Designing a minibinder against toll-like receptor 6

The target is toll-like receptor 6 from Ptychodera flava, possibly a single domain of it.

Target sequence: MNKIKQRYPLYFRLEEVREYDFDAFISFSEGDSEWVDEQLQPFMEDELELRLCIHTRDFHGGKDIFTNIEDNIKKSKKIIFIVSENFVKSSYCDFEMRLAFSMMLHALQDERILLFIMLEKVPQKDMSDILKFFVNTKTYLAWPEGDENDDERQHFWEHLKGIVTDEWQIF

Starting binder sequence: MLTKKQKEKIDALIEALDFYLYFIAGGPLPEDPKELLDAIKEIEKLIKELDEEGLEEEIDEIVNRAQKEAYEEMKKRMEKQ

Here is the predicted structure of the unmutated complex.
Amino acid sequence: MNKIKQRYPLYFRLEEVREYDFDAFISFSEGDSEWVDEQLQPFMEDELELRLCIHTRDFHGGKDIFTNIEDNIKKSKKIIFIVSENFVKSSYCDFEMRLAFSMMLHALQDERILLFIMLEKVPQKDMSDILKFFVNTKTYLAWPEGDENDDERQHFWEHLKGIVTDEWQIF
Amino acid sequence: MLTKKQKEKIDALIEALDFYLYFIAGGPLPEDPKELLDAIKEIEKLIKELDEEGLEEEIDEIVNRAQKEAYEEMKKRMEKQ
Repeated sequence: MNKIKQRYPLYFRLEEVREYDFDAFISFSEGDSEWVDEQLQPFMEDELELRLCIHTRDFHGGKDIFTNIEDNIKKSKKIIFIVSENFVKSSYCDFEMRLAFSMMLHALQDERILLFIMLEKVPQKDMSDILKFFVNTKTYLAWPEGDENDDERQHFWEHLKGIVTDEWQIF
Repeated sequence: MLTKKQKEKIDALIEALDFYLYFIAGGPLPEDPKELLDAIKEIEKLIKELDEEGLEEEIDEIVNRAQKEAYEEMKKRMEKQ
């Protein structure tokens, strides 16, 4: 039944019944690791008790990087992209987006598996074709920039909680 | 011996794999994203049909070669930076 899918990892299709090890795979550039480690991870893991896949911690050292990415994305309920100027320069993040896009196409009408968090505004001229597609067709969540007060950050966290716990839909 | 129809299915599988894996390796997004879904469904259909016809070895050679080429292209993109 699924031998073909197991032999050919780049040829990927979600099954209706699946097991996952992570509530979310976090696609981010290492240039943004401070924000992920200090802001996102404590909220999602400590407060919400969700299981995150973060490459610096969770990738298996005995596998090549592409196999790690594919395996962990497949074992994750959602994929969250941390978009910044660092992100758009990352070939690893670009590959992760392309896999996630393929998964979204297979997940019949379930676009909730993808979430985009904008750490900062990125000019569309700096975006890849697939990132432009997502930004222009999907709702995303924007991190409050600058010296904004705690109320706007609290609203960000409340929206994120609603999305990742499937209580709210943002599209 | 491969029949004419089996050769046509093999050629179609190669074309669909090349199209899909080119996108995965960093190629441009098609103007209509449904083209990617159609390619994925075609790959699955052709692999199932050819496997039912006893051509598992030919499928393995085609797919492994296409995946190896895609991985090498991705590695080149990563190493350029």

All structures here are modeled, and every verdict on binding is a prediction drawn from those models, not a measurement.

We begin with the starting binder as the reference and make Leu37Phe/Lys48Arg in its second helix. Leu37 rests against target Leu105, while Lys48 has no consistent partner. Under these mutations, predicted binding is essentially unaffected, and the reference stands. Phe37 meets the same leucine and Arg48 stays free, so the larger side chains seem to add little.

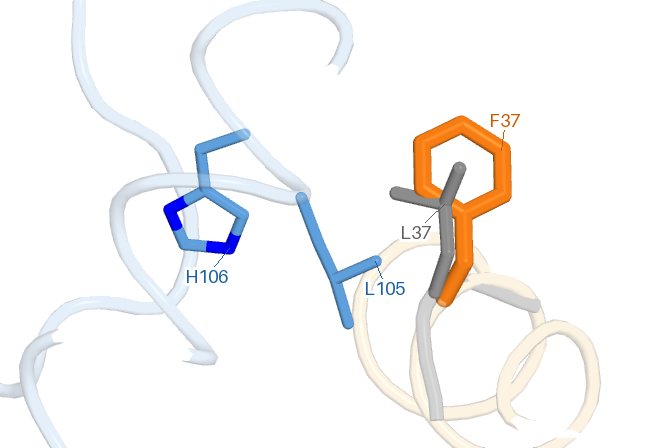
Leu37Phe near target Leu105 and His106, with the old side chain in gray, the new one in orange and target residues in blue. The close-ups each come from a single predicted structure, whose polar contacts are dashed; some don't hold up in repeat predictions, and the text doesn't count them.

Next comes Phe23Tyr/Val63Arg. Phe23, in the first helix, lies against target Arg98, Phe101 and Ile130, and its backbone hydrogen-bonds to Arg98. Val63, in the third helix, touches target Tyr8. When this pair is introduced, predicted binding is weakened, and we discard it. No reliable bound structure emerges, so we can only suspect that polar groups are unwelcome at one or both of these nonpolar contacts.

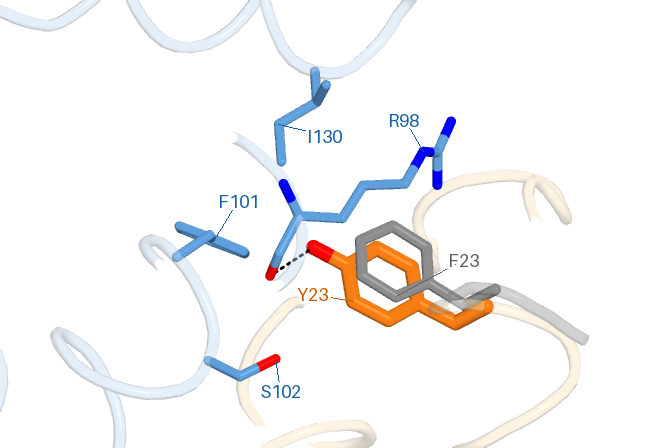
Phe23Tyr with target Arg98, Phe101, Ser102 and Ile130.

Glu56Ser/Tyr71Phe/Arg77Gln alters the third helix, where Glu56 forms a salt bridge with target Arg7, Tyr71 touches target Leu10, and Arg77 grazes target Ser91. Our calculations indicate that this step is neutral toward complex formation, so the reference stays. Ser56 loses the bridge, Gln77 is unengaged, and Phe71 shifts to target Phe66 and Phe95. The bridge may be dispensable, or the new aromatic contacts may offset its loss.

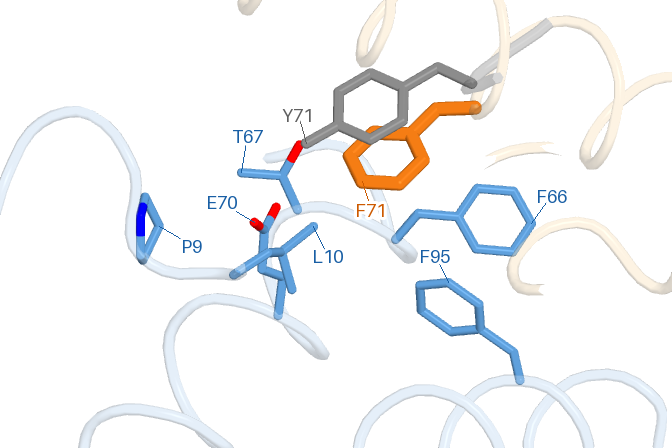
Tyr71Phe with target Leu10, Phe66 and Phe95 among its neighbors.

In Ile40Leu/Val63Thr, the outgoing isoleucine touches target Ser102 and His106, and the valine target Tyr8. Predicted binding is about the same, and neither mutation is kept. Leu40 retains only His106, while Thr63 still meets Tyr8. Both replacements preserve side-chain size, which probably makes them tolerable.

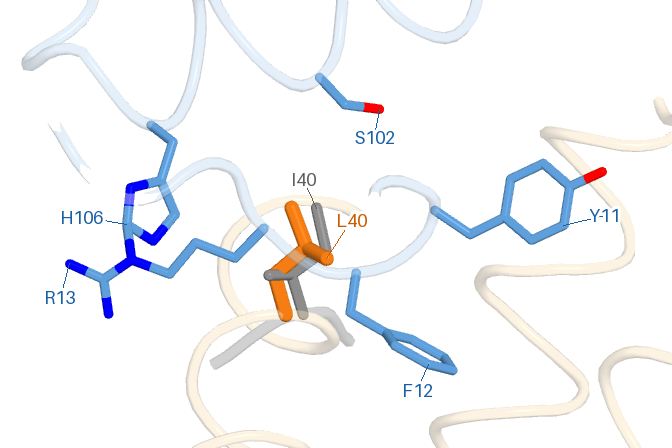
Ile40Leu near target Ser102 and His106.

Now consider Ile24Leu/Glu56Asp/Met78Phe. Ile24 sits against target Phe95, Arg98 and Leu99, Glu56 pairs with target Arg7, and Met78 touches target Phe66, Ser91 and Tyr92. With these mutations, modeled binding is improved, and this design becomes the reference. Leu24 keeps Phe95 and Arg98, Phe78 keeps Ser91 and Tyr92, and the shorter Asp56 loses its salt bridge. A better nonpolar fit is conceivable, but the contacts do not explain the gain.

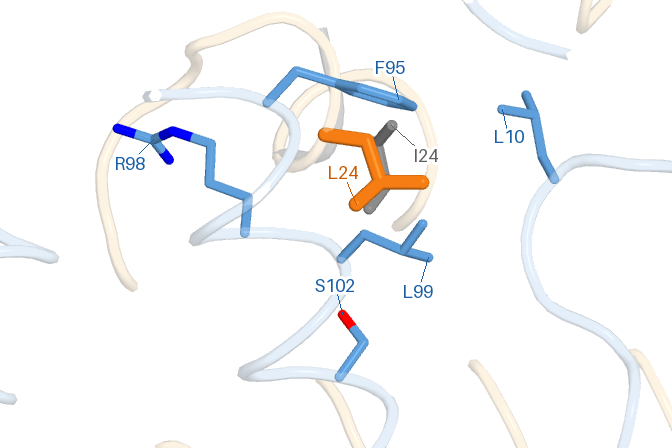
Ile24Leu with target Phe95, Arg98 and Leu99.

The next step is Ile59Val/Phe78Met, both in the third helix. Ile59 touches target Tyr8, and Phe78 target Ser91 and Tyr92. The calculations find little effect on complex formation, so the reference holds. Val59 falls short of Tyr8, while Met78 keeps both partners and regains target Phe66. Either large nonpolar residue appears workable at position 78.

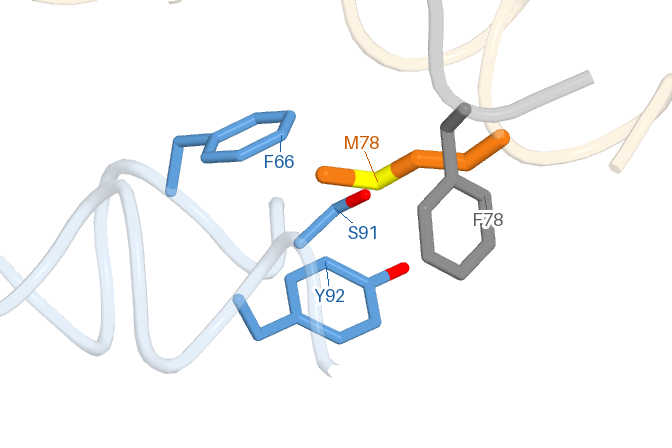
Phe78Met with target Phe66, Ser91 and Tyr92.

Phe23Gln/Leu37Gln/Gln67Asp changes all three helices. Phe23 lies against target Arg98 and Phe101, Leu37 brushes target Leu105, His106 and Leu108, and Gln67 touches target Leu10. Predicted binding is far worse, and the set is dropped. The complex cannot be modeled with confidence. Trading two hydrophobic residues for amides and placing a charge beside a leucine could each contribute.

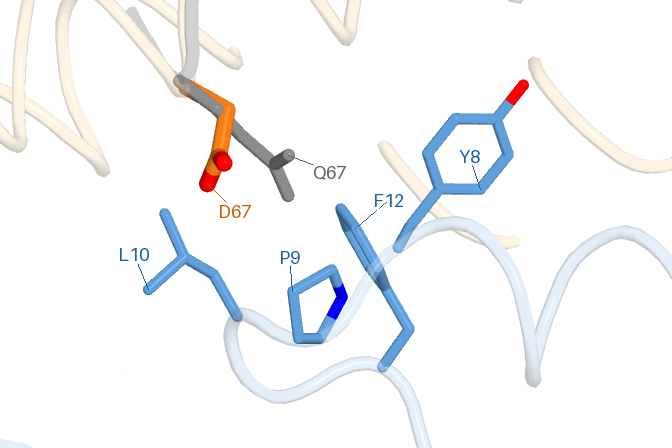
Gln67Asp, laid onto the earlier design's pose, near target Tyr8, Pro9, Leu10 and Phe12.

We turn to Glu44Asp/Phe78Tyr. Glu44, in the second helix, hydrogen-bonds to target His106, and Phe78 meets target Ser91 and Tyr92. Together the mutations weaken modeled binding and are not adopted. Asp44 leaves His106 for a hydrogen bond to target Tyr11 and a salt bridge with target Arg13, while Tyr78 keeps the same neighbors. The lost histidine bond or the added hydroxyl may be the cost; a new salt bridge is no guarantee of improvement.

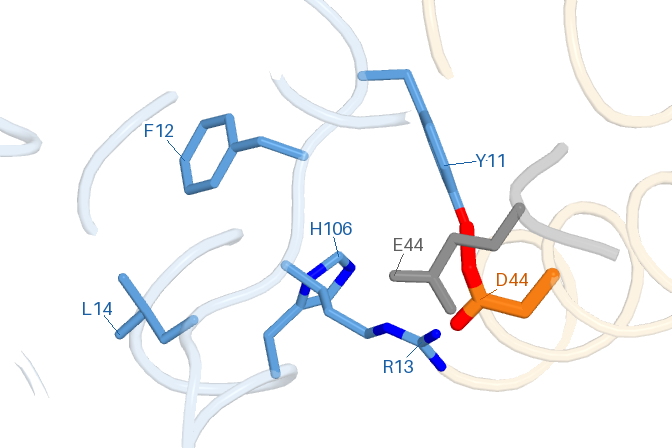
Glu44Asp with target Tyr11, Arg13 and His106.

In Leu17His/Leu24Ala/Glu44Arg, Leu17 has no stable target contact, Leu24 lies against target Phe95 and Arg98, and Glu44 bonds to target His106. Our calculations indicate that the set strongly disfavors complex formation, and we keep the reference. Without a trustworthy structure, the reasons are conjecture: alanine would leave a gap beside Phe95, and arginine reverses the charge near His106.

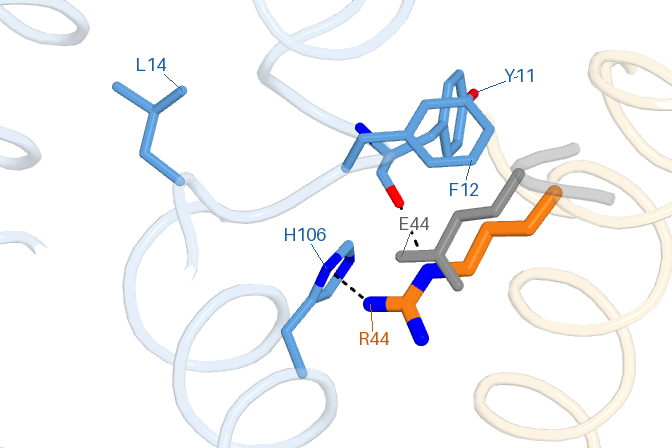
Glu44Arg near target Tyr11, Phe12, Leu14 and His106.

Phe23Val/Ile47Val shrinks two side chains. Phe23 contacts target Arg98 and Phe101, and Ile47, in the second helix, contacts target Phe12. Under this pair, predicted binding is much worse, so it is set aside. Again no dependable bound arrangement is found. Valine is hydrophobic, so lost size or shape at one or both sites is a likelier cause than polarity.

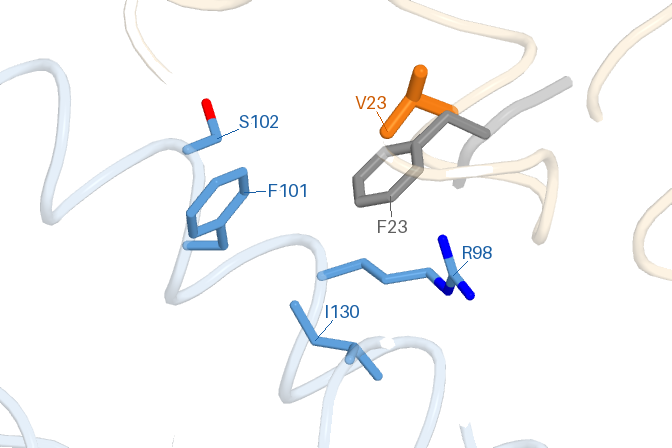
Phe23Val with target Arg98, Phe101, Ser102 and Ile130.

Lys48Glu/Asp56Glu acts on two binder residues that lack a lasting target partner. When it is introduced into the reference, predicted binding is improved, and both mutations are carried forward. Glu48 touches target Phe12, and Glu56 restores the salt bridge with target Arg7. Glutamate's extra reach and the more negative charge plausibly suit the target's basic N-terminal stretch, though the two effects cannot be separated.

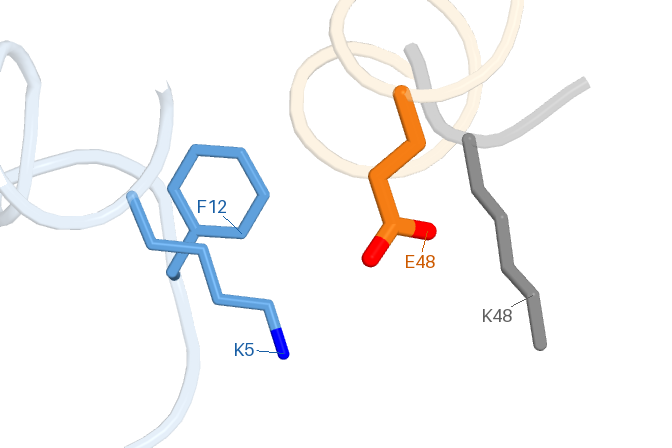
Lys48Glu near target Lys5 and Phe12.

For Lys4Glu/Asn64Leu, Lys4 in the first helix makes no regular target contact, and Asn64 in the third only skims target Tyr8. The pair is computed to be neutral toward complex formation, and the reference is unchanged. Neither new residue engages the target, which probably explains the indifference.

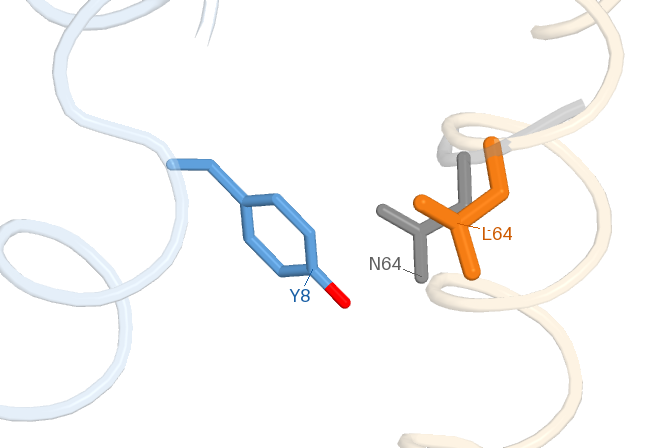
Asn64Leu beside target Tyr8.

Next is Leu24Ile/Pro33Ala. Leu24 now touches target Phe95, Arg98 and Leu99, while Pro33, in the second helix, rests against target Phe101 and Leu105. Predicted binding is far worse, and we retain the reference. Ile24 keeps all three partners, but Ala33 scarcely reaches its two. Losing proline's ring contact and rigidity is a reasonable explanation, although isoleucine may also fit less well than leucine.

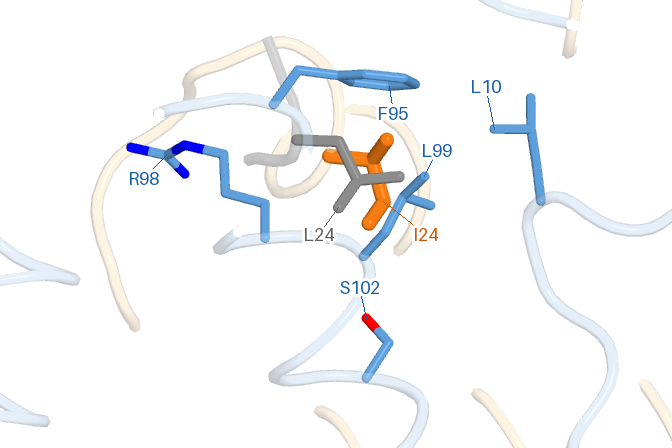
Leu24Ile with target Phe95, Arg98 and Leu99.

Gly27Trp/Ala70Phe adds two large rings. Gly27, in the loop after the first helix, hydrogen-bonds through its backbone to target Arg98, and Ala70, in the third helix, grazes target Phe66. Modeled binding is weakened, so neither is kept. Trp27 preserves the backbone bond but adds no side-chain contact, and Phe70 reaches target Phe95. Binder Pro33 loses target Leu105 and binder Phe78 changes partners, suggesting that the bulk disturbs the fit nearby.

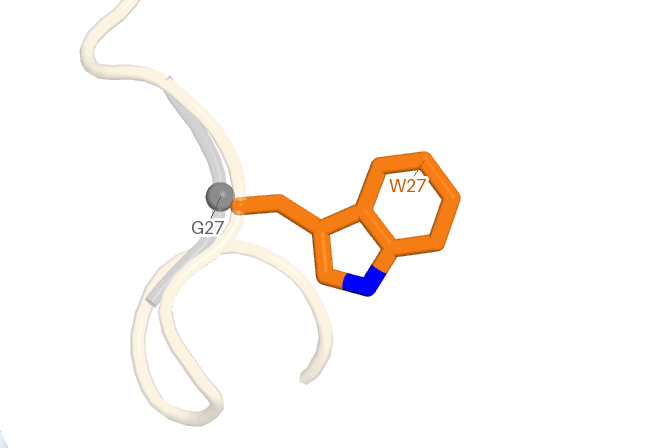
Gly27Trp, with no target residue close enough to be drawn.

In Phe23His/Gln81Met, Phe23 lies against target Arg98 and Phe101, and the terminal Gln81 lightly touches target Val88 and Lys89. The calculations indicate that this pair strongly disfavors complex formation, and it is discarded. Met81 settles against Lys89. His23 gains a hydrogen bond to Arg98 but loses Phe101, and a smaller, polar ring probably cannot replace that aromatic contact. Every replacement of Phe23 so far has accompanied a predicted loss, though always alongside other mutations.

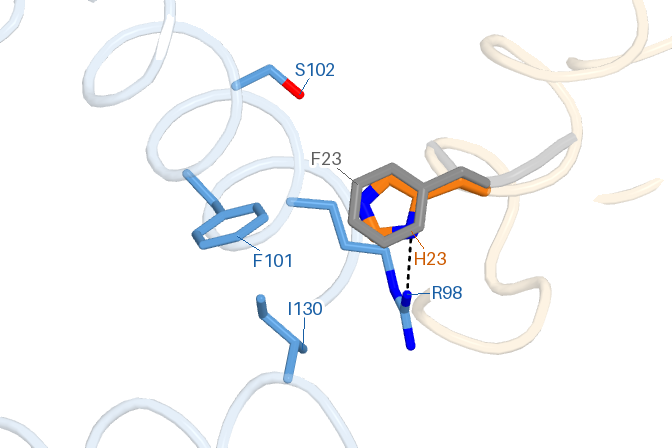
Phe23His with target Arg98, Phe101, Ser102 and Ile130.

Now take Lys45Arg/Gln67Phe. Lys45, in the second helix, has no fixed partner, while Gln67 here hydrogen-bonds to target Tyr11 and touches target Phe66. Under these mutations, predicted binding is better, and the design becomes the reference. Arg45 remains free. Phe67 lies against target Pro9 and Leu10, and binder Phe78 gains target Phe66, Tyr92 and Phe95. Added nonpolar contact is the likely reason, although Phe67 is not tested alone.

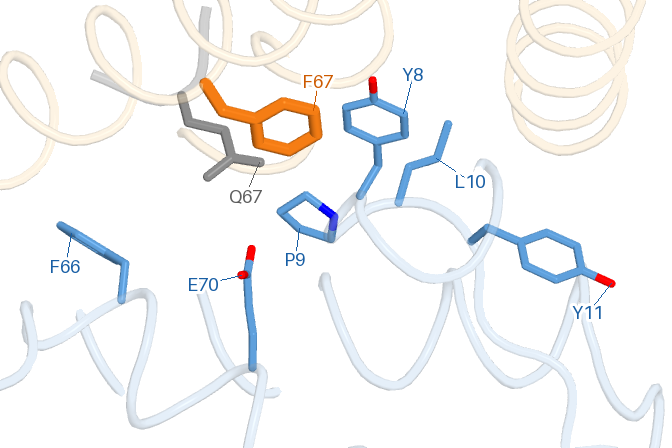
Gln67Phe with target Pro9, Leu10, Tyr11 and Phe66.

This design is the best overall and is predicted to bind far better than the start. It carries Ile24Leu/Lys45Arg/Lys48Glu/Gln67Phe/Met78Phe, with position 56 back at glutamate.

Final binder sequence: MLTKKQKEKIDALIEALDFYLYFLAGGPLPEDPKELLDAIKEIERLIEELDEEGLEEEIDEIVNRAFKEAYEEMKKRFEKQ

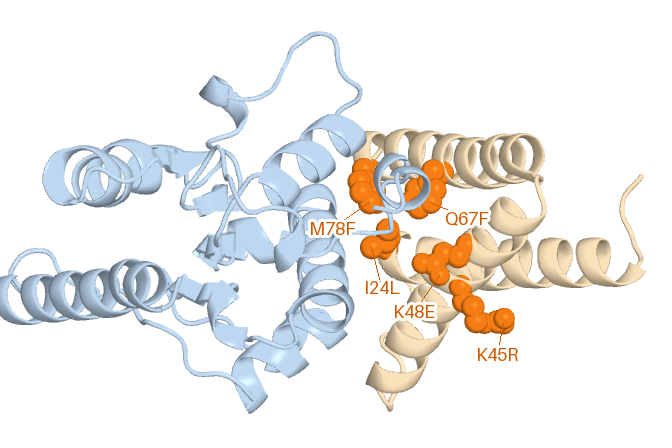
The final complex, with the target in pale blue, the binder in pale orange and side chains that differ from the start as orange spheres.

For this target, the predictions favor well-fitted nonpolar side chains around its Phe95 to Leu105 stretch. Binder Phe23 meets Arg98 and Phe101, Leu24 meets Phe95 and Leu99, and Pro33 meets Phe101 and Leu105, while the backbones of Phe23 and Gly27 hydrogen-bond to Arg98. In the binder's third helix, they favor phenylalanine at 67 against target Pro9 and Leu10, and phenylalanine or methionine at 78 against target Phe66 and Tyr92. Glutamate suits binder position 44, facing target His106, and position 56, facing target Arg7, although that salt bridge appears optional.

With the caution that mutations always came in groups, the predictions argue against smaller or more polar residues at 23, alanine at 24 or 33, shortening or reversing the charge of Glu44, and adding large rings at 27 and 70 together.